The target is 2-amino-4-hydroxy-6-hydroxymethyldihydropteridine pyrophosphokinase, a folate-pathway enzyme, from a Planctomycetaceae bacterium. The site is formed mainly by helices and neighbouring loops, and mixes nonpolar, polar and charged side chains.

Target sequence: MTKIFLSLGSNIAATCNLPAAVRLLSNRGNLLAISSVWQSPAVGFPDQDDFLNAAVMLESDVSASGVYQEWIADVENQLDRERDPNNKNAPRTIDVDLSLYGNRVLTVLGHQIPDPDILTRHHVAIPLAELDAMFVHPSCRLTLAEIAASLQNTGGALIRRDDVDLRHCS

Starting minibinder, 72 residues: SYELEDERFEADFRAAQQRYEAFYGEAQRRAAEAGGDDEEQLARDPESLRLQEEILDNMRAIARERRRRRQQ

Predicted structure:
Amino acid sequence: MTKIFLSLGSNIAATCNLPAAVRLLSNRGNLLAISSVWQSPAVGFPDQDDFLNAAVMLESDVSASGVYQEWIADVENQLDRERDPNNKNAPRTIDVDLSLYGNRVLTVLGHQIPDPDILTRHHVAIPLAELDAMFVHPSCRLTLAEIAASLQNTGGALIRRDDVDLRHCS
Amino acid sequence: SYELEDERFEADFRAAQQRYEAFYGEAQRRAAEAGGDDEEQLARDPESLRLQEEILDNMRAIARERRRRRQQ
């Protein structure tokens, strides 16, 4: 059994797509924790819908490649809009990333694990710290709480969306 | 003292983080002006990789110093 941290993002119908992603993932692994939902400012497009970020922690025997090829692929396929619209660059309904895979340091299908974004982006680090504040990052050796604290003054403001319930789409 | 060294490590991390943000902010601005999205190519940029490693190394130094202080 491996502790698996996934980062979630959405900017289309996010208040329904994020809970839907959590439900699909909970059918794959044993859901241990969910974060709050965090809103970040839209960059370059002030009239776009809110971009919302969250994270989940699960337990499973799945391999790191299985997370990408089975779990993430399934979620993105089921929640992705049709890929033959007129615009192939249309925003995606859901992004799922593998942030941490136990205490392992590895490269999986071209992705660095732990995800480098943990150390640089507060919208990644803050939700992850809510899942397990005392978890020690295997490369930098700080806890997730320490990383999030180091990043709290970076980027734009984050707003916690207490009105969004990751366990249920209303 | 340990307090002075801890402040220096935090300052080094913040300087590295500021350089990282400046690099990515400029890259995002150029991509928006060109009408494209070069985020994947920029992630492979040698300067991006160097800045990420600098941030990692600074966090390791902070972690080592905090561990030393707890053991004294």

Every residue numbered above 100 belongs to the target. All structures and outcomes here are computed, and none has been confirmed by experiment.

Binder E10, in helix 1, has no steady target contact. Where does E to H at position 10 land relative to the starting design?

Result: Far below it in predicted binding. No reliable complex is modelled, and the contacts do not explain the loss.

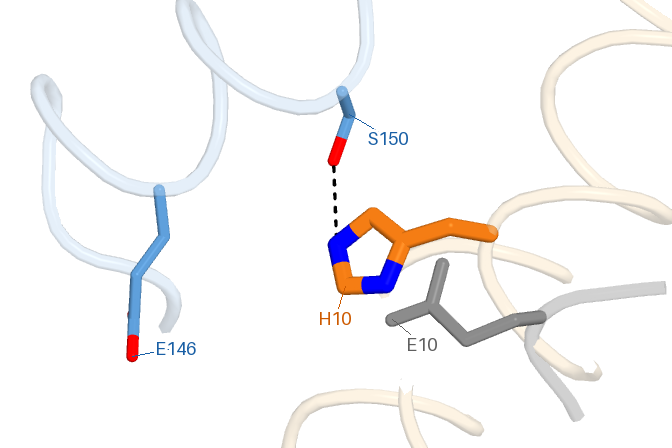
E to H at position 10, with the old side chain in gray, the new one in orange, and target E146 and S150 in blue. Dashes in these pictures mark polar contacts in a single prediction; the description keeps to bonds found in a majority of the models.

Binder E21 rests on target T154, R60 touches C140 and hydrogen-bonds to the S139 backbone, and R66 forms a salt bridge with E146. Imagine E to Q at position 21, R to Y at 60 and R to A at 66. How would affinity compare?

Result: Predicted affinity is much lower, with no dependable binding mode. Losing the arginines' polar contacts may be responsible, but the substitutions are not separated.

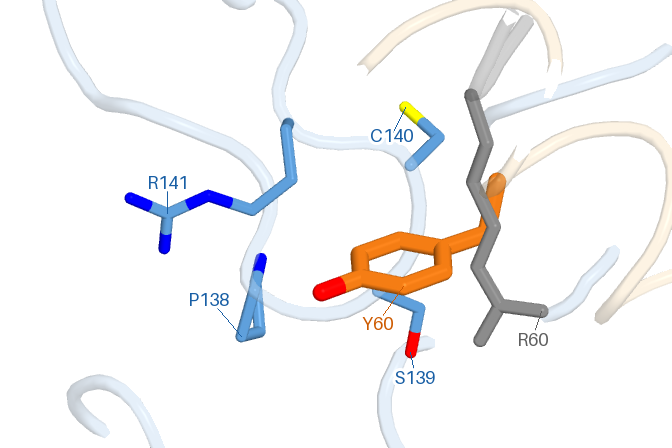
R to Y at position 60, beside target P138, S139, C140 and R141.

The same binder residues, touching target T154, S139, C140 and E146, can change differently. Following E to D at position 21, R to M at 60 and R to Q at 66, how does binding compare?

Result: The variant is predicted to bind far worse, and its placement is uncertain. Again both positive charges disappear, and glutamine cannot form a salt bridge with target E146, which may contribute.

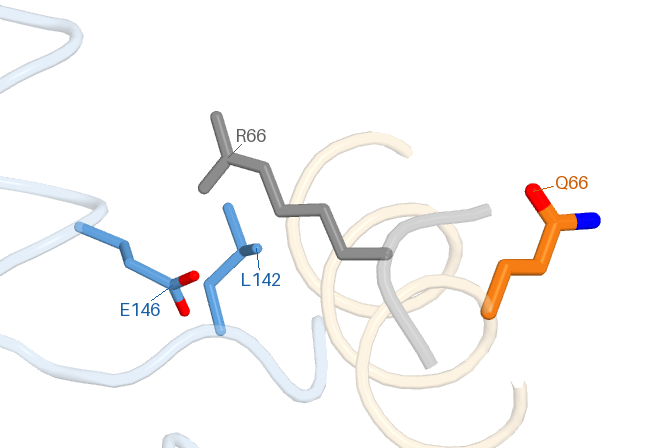
R to Q at position 66, overlaid on the earlier pose near target L142 and E146.

Binder R14 and Q17 hydrogen-bond to the target backbone at S150 and T120 respectively, Q17 also touches T154, and E39 pairs with R121. Do R to T at position 14, Q to I at 17 and E to Q at 39 make a better or worse binder?

Result: A much worse one, by prediction, with no clear pose. Giving up these polar links together is a plausible cause. The starting design remains the current lead.

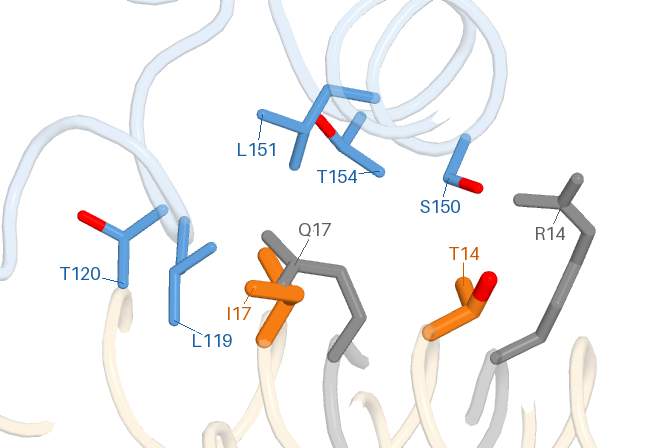
Q to I at position 17 and R to T at 14, with target L119, T120, S150, L151 and T154.

Binder Q17 meets target T120 and T154, A43 in helix 2 has no steady contact, and M59 in helix 3 lies against L119, C140, L142 and I147. Where does a variant with Q to A at position 17, A to L at 43 and M to F at 59 land?

Result: Above the starting design in predicted binding, so it becomes the current lead. A17 grazes target L119 and T120, L43 makes no steady contact, and F59 sits on L119 and C140. The binder shifts, and its F13 gains target L142, I147 and L151, while E21 leaves T154 and L56 leaves L119 and C140. Better burial of aromatic rings may explain the gain, though no single substitution can take the credit.

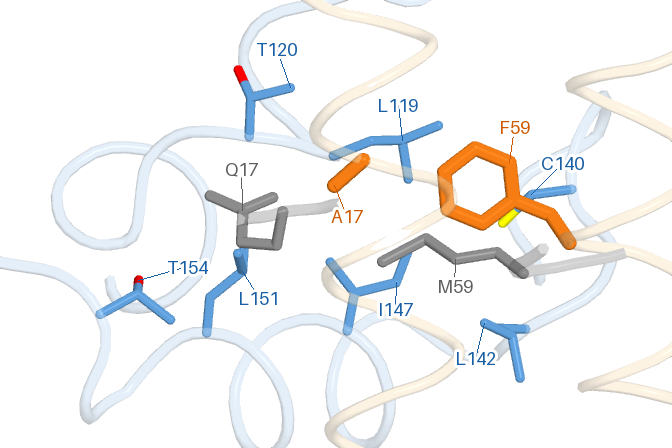
M to F at position 59 and Q to A at 17, with target residues including L119, T120, C140 and L142.

Binder F13 now lies against target L142, I147, S150 and L151. R60 still holds S139 and C140, while R67 bonds to the R141 backbone and pairs with E146. Imagine F to L at position 13, R to E at 60 and R to K at 67. What happens to affinity?

Result: It is predicted to fall sharply, and no trustworthy pose emerges. Leucine may fill the nonpolar patch less well, and the charge reversal or the shorter lysine could also cost contacts.

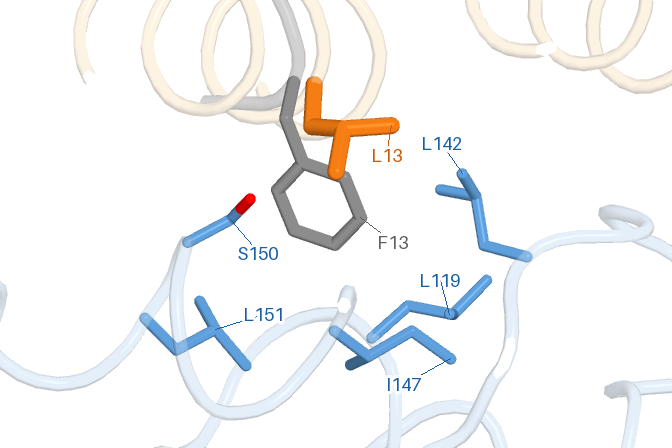
F to L at position 13, overlaid on the earlier pose with target L119, L142, I147, S150 and L151.

Binder A16, in helix 1, makes no consistent contact with the target. Following A to I at position 16, how does binding compare with the current lead?

Result: Modelled binding is far worse, without a reliable complex. Target contacts offer no explanation, though the bulkier, branched side chain might disturb the binder's own fold.

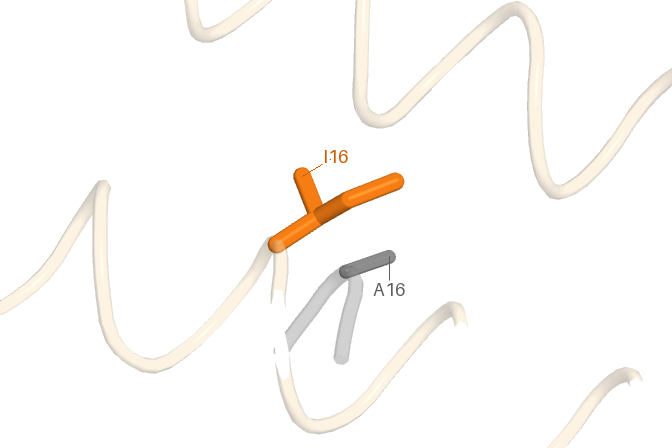
A to I at position 16, overlaid on the earlier pose, with no target residue close enough to draw.

Binder E10 brushes target S150, E21 rests on T120, and R60 engages S139 and C140. Would E to Q at position 10, E to D at 21 and R to D at 60 give a better or worse binder?

Result: A worse binder, as predicted. Q10 settles against target S150, D21 keeps T120 and pairs with R121, and D60 touches C140 and pairs with R141. The hydrogen bond to S139 disappears, as does the salt bridge from binder R70 to target E146. The new charge pairs apparently fail to repay those losses.

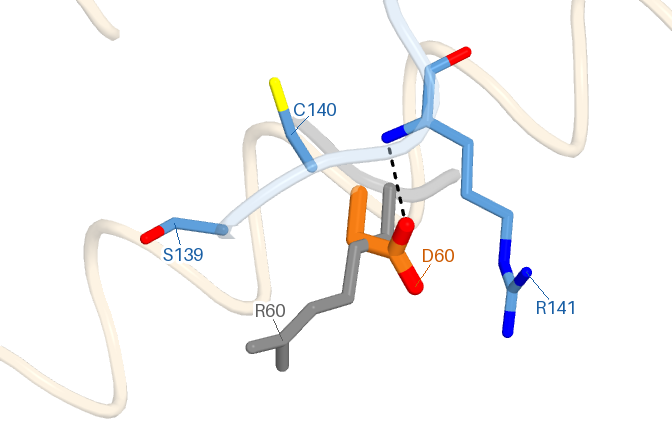
R to D at position 60, beside target S139, C140 and R141.

Binder E21 touches target T120, Y24 lies on P116, and E40 has no steady partner. Where do E to Q at position 21, Y to E at 24 and E to N at 40 leave the design?

Result: Far below the current lead in predicted binding, with its position unresolved. Aromatic rings sit well against proline, so replacing the tyrosine with a charged side chain may be part of the cost.

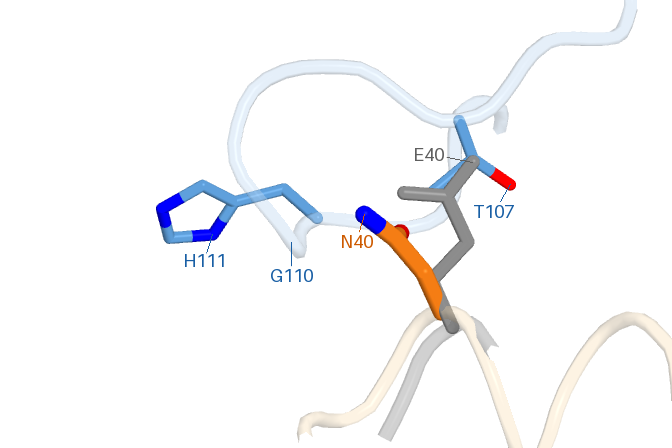
E to N at position 40, overlaid on the earlier pose near target T107, G110 and H111.

With binder E21 on target T120, Y24 on P116, and F59 on L119 and C140, imagine E to Q at position 21, Y to R at 24 and F to M at 59. How would affinity compare?

Result: Computed affinity is much lower. In a shifted pose, Q21 meets target P116, R24 only skims the stretch around T107 and Q112, and M59 keeps just L119. Binder E10 gains target Q152, N153 and T154, but F13 loses I147, Y20 loses P116 and A63 loses R141. Removing both rings plausibly loosens the central packing.

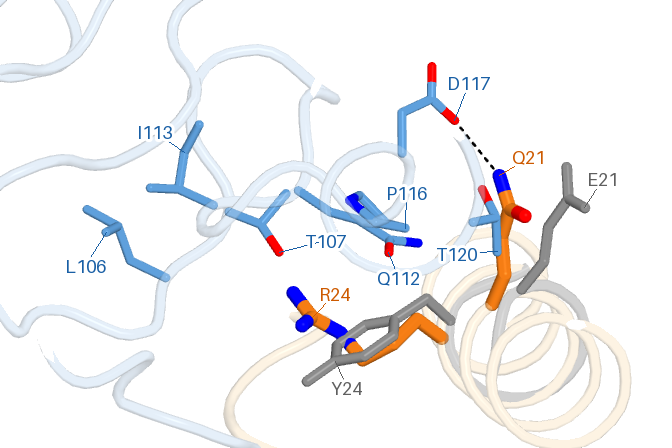
Y to R at position 24 and E to Q at 21, with the old binder overlaid on the new pose near target T107, Q112, P116 and T120.

Binder R60 hydrogen-bonds to the target's S139 backbone and leans on C140. Following R to Y at position 60 alone, how does the binder fare?

Result: It is expected to bind far worse, and no convincing pose is found. This isolates position 60, suggesting that arginine's flexible reach and hydrogen-bond donors suit this loop better than a rigid ring does.

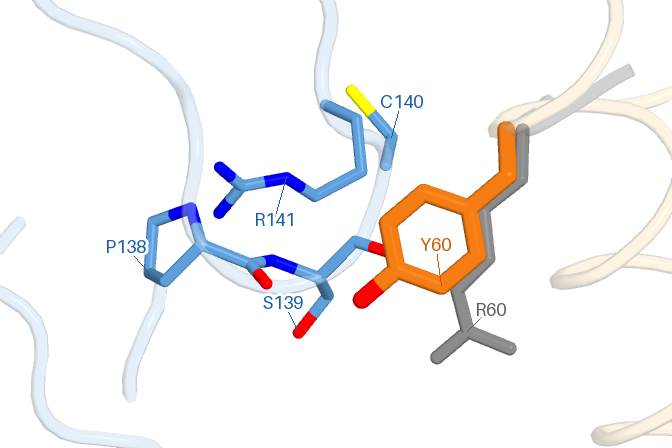
R to Y at position 60, overlaid on the earlier pose beside target P138, S139, C140 and R141.

Binder I62, in helix 3, only grazes target L142. Does I to T at position 62 make a better or worse binder?

Result: A much worse one in the prediction, with no settled placement. So light a contact hardly explains this, but a smaller, polar residue may weaken the helix or its packing within the binder.

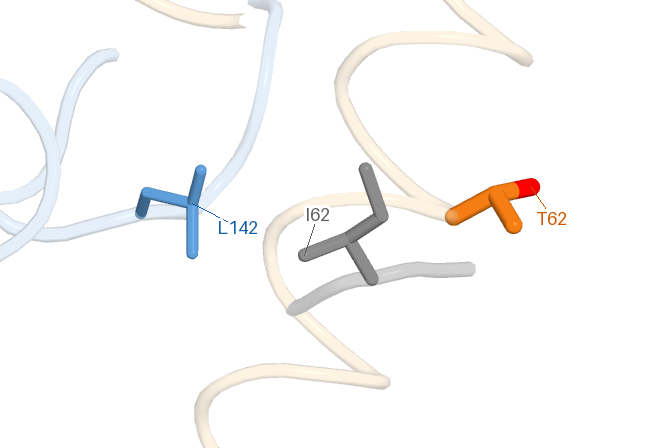
I to T at position 62, overlaid on the earlier pose near target L142.

Binder Y20, in helix 1, lies across target P116, L119 and T120. Where does Y to W at position 20 land relative to the current lead?

Result: Above it in predicted binding, and the variant becomes the current lead. W20 keeps those contacts and adds a hydrogen bond to the target's P116 backbone. The indole probably helps by combining a broad nonpolar face with a well-placed NH donor.

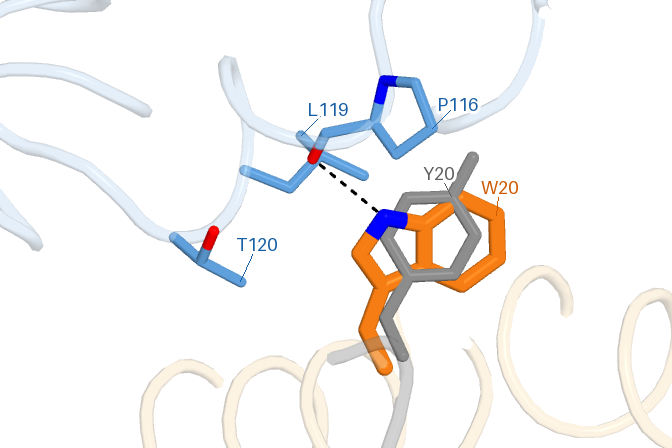
Y to W at position 20, with target P116, L119 and T120.

Binder E39, in helix 2, no longer has a steady target contact. Imagine a version differing only by E to M at position 39. How would its affinity compare?

Result: Predicted affinity is roughly unchanged, and the substitution is not kept. M39 also finds no steady partner, although binder L43 gains target Q112. Position 39 seems to contribute little in this pose.

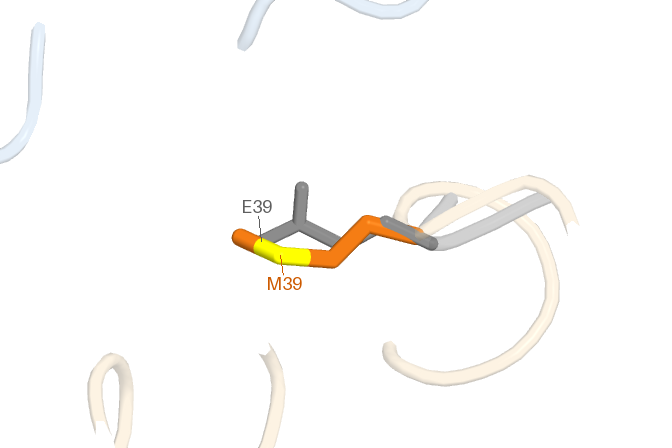
E to M at position 39, with no target residue close enough to draw.

Binder F59 rests against target L119 and C140. Following F to Q at position 59, how does binding compare with the current lead?

Result: The variant is predicted to bind far worse and has no dependable pose. A polar amide is probably a poor replacement for a ring on this nonpolar surface.

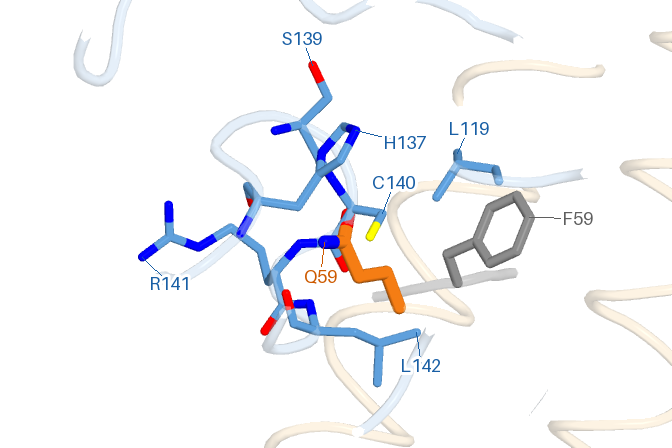
F to Q at position 59, overlaid on the earlier pose with target L119, H137, S139, C140, R141 and L142.

The best design overall carries Q to A at position 17, Y to W at 20, A to L at 43 and M to F at 59. It is predicted to bind far better than the start, with a confidently modelled interface.

Final sequence: SYELEDERFEADFRAAAQRWEAFYGEAQRRAAEAGGDDEEQLLRDPESLRLQEEILDNFRAIARERRRRRQQ

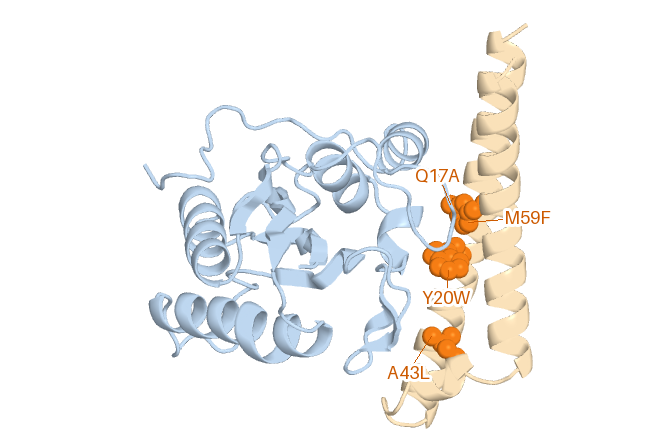
The final complex, with the target in pale blue, the binder in pale orange and the side chains that differ from the start as orange spheres.

Against this target, the predictions favor an aromatic centre on binder helices 1 and 3. F13 covers target L142, I147, S150 and L151, F59 covers L119 and C140, and Y24 rests on P116. W20, the one gain traced to a single substitution, spans target P116, L119 and T120 and bonds to the backbone.

Around that centre, they favor arginine at binder position 60 to reach the target's S139 backbone. The best design also pairs binder R66 and R70 with target E146, R67 with the R141 backbone, and E21 with R121, though their individual contributions are not isolated. The predictions argue against replacing R60, making position 59 polar, or trading the rings for nonaromatic side chains. They also favor keeping binder E10, A16 and I62, where single substitutions are costly despite little or no target contact.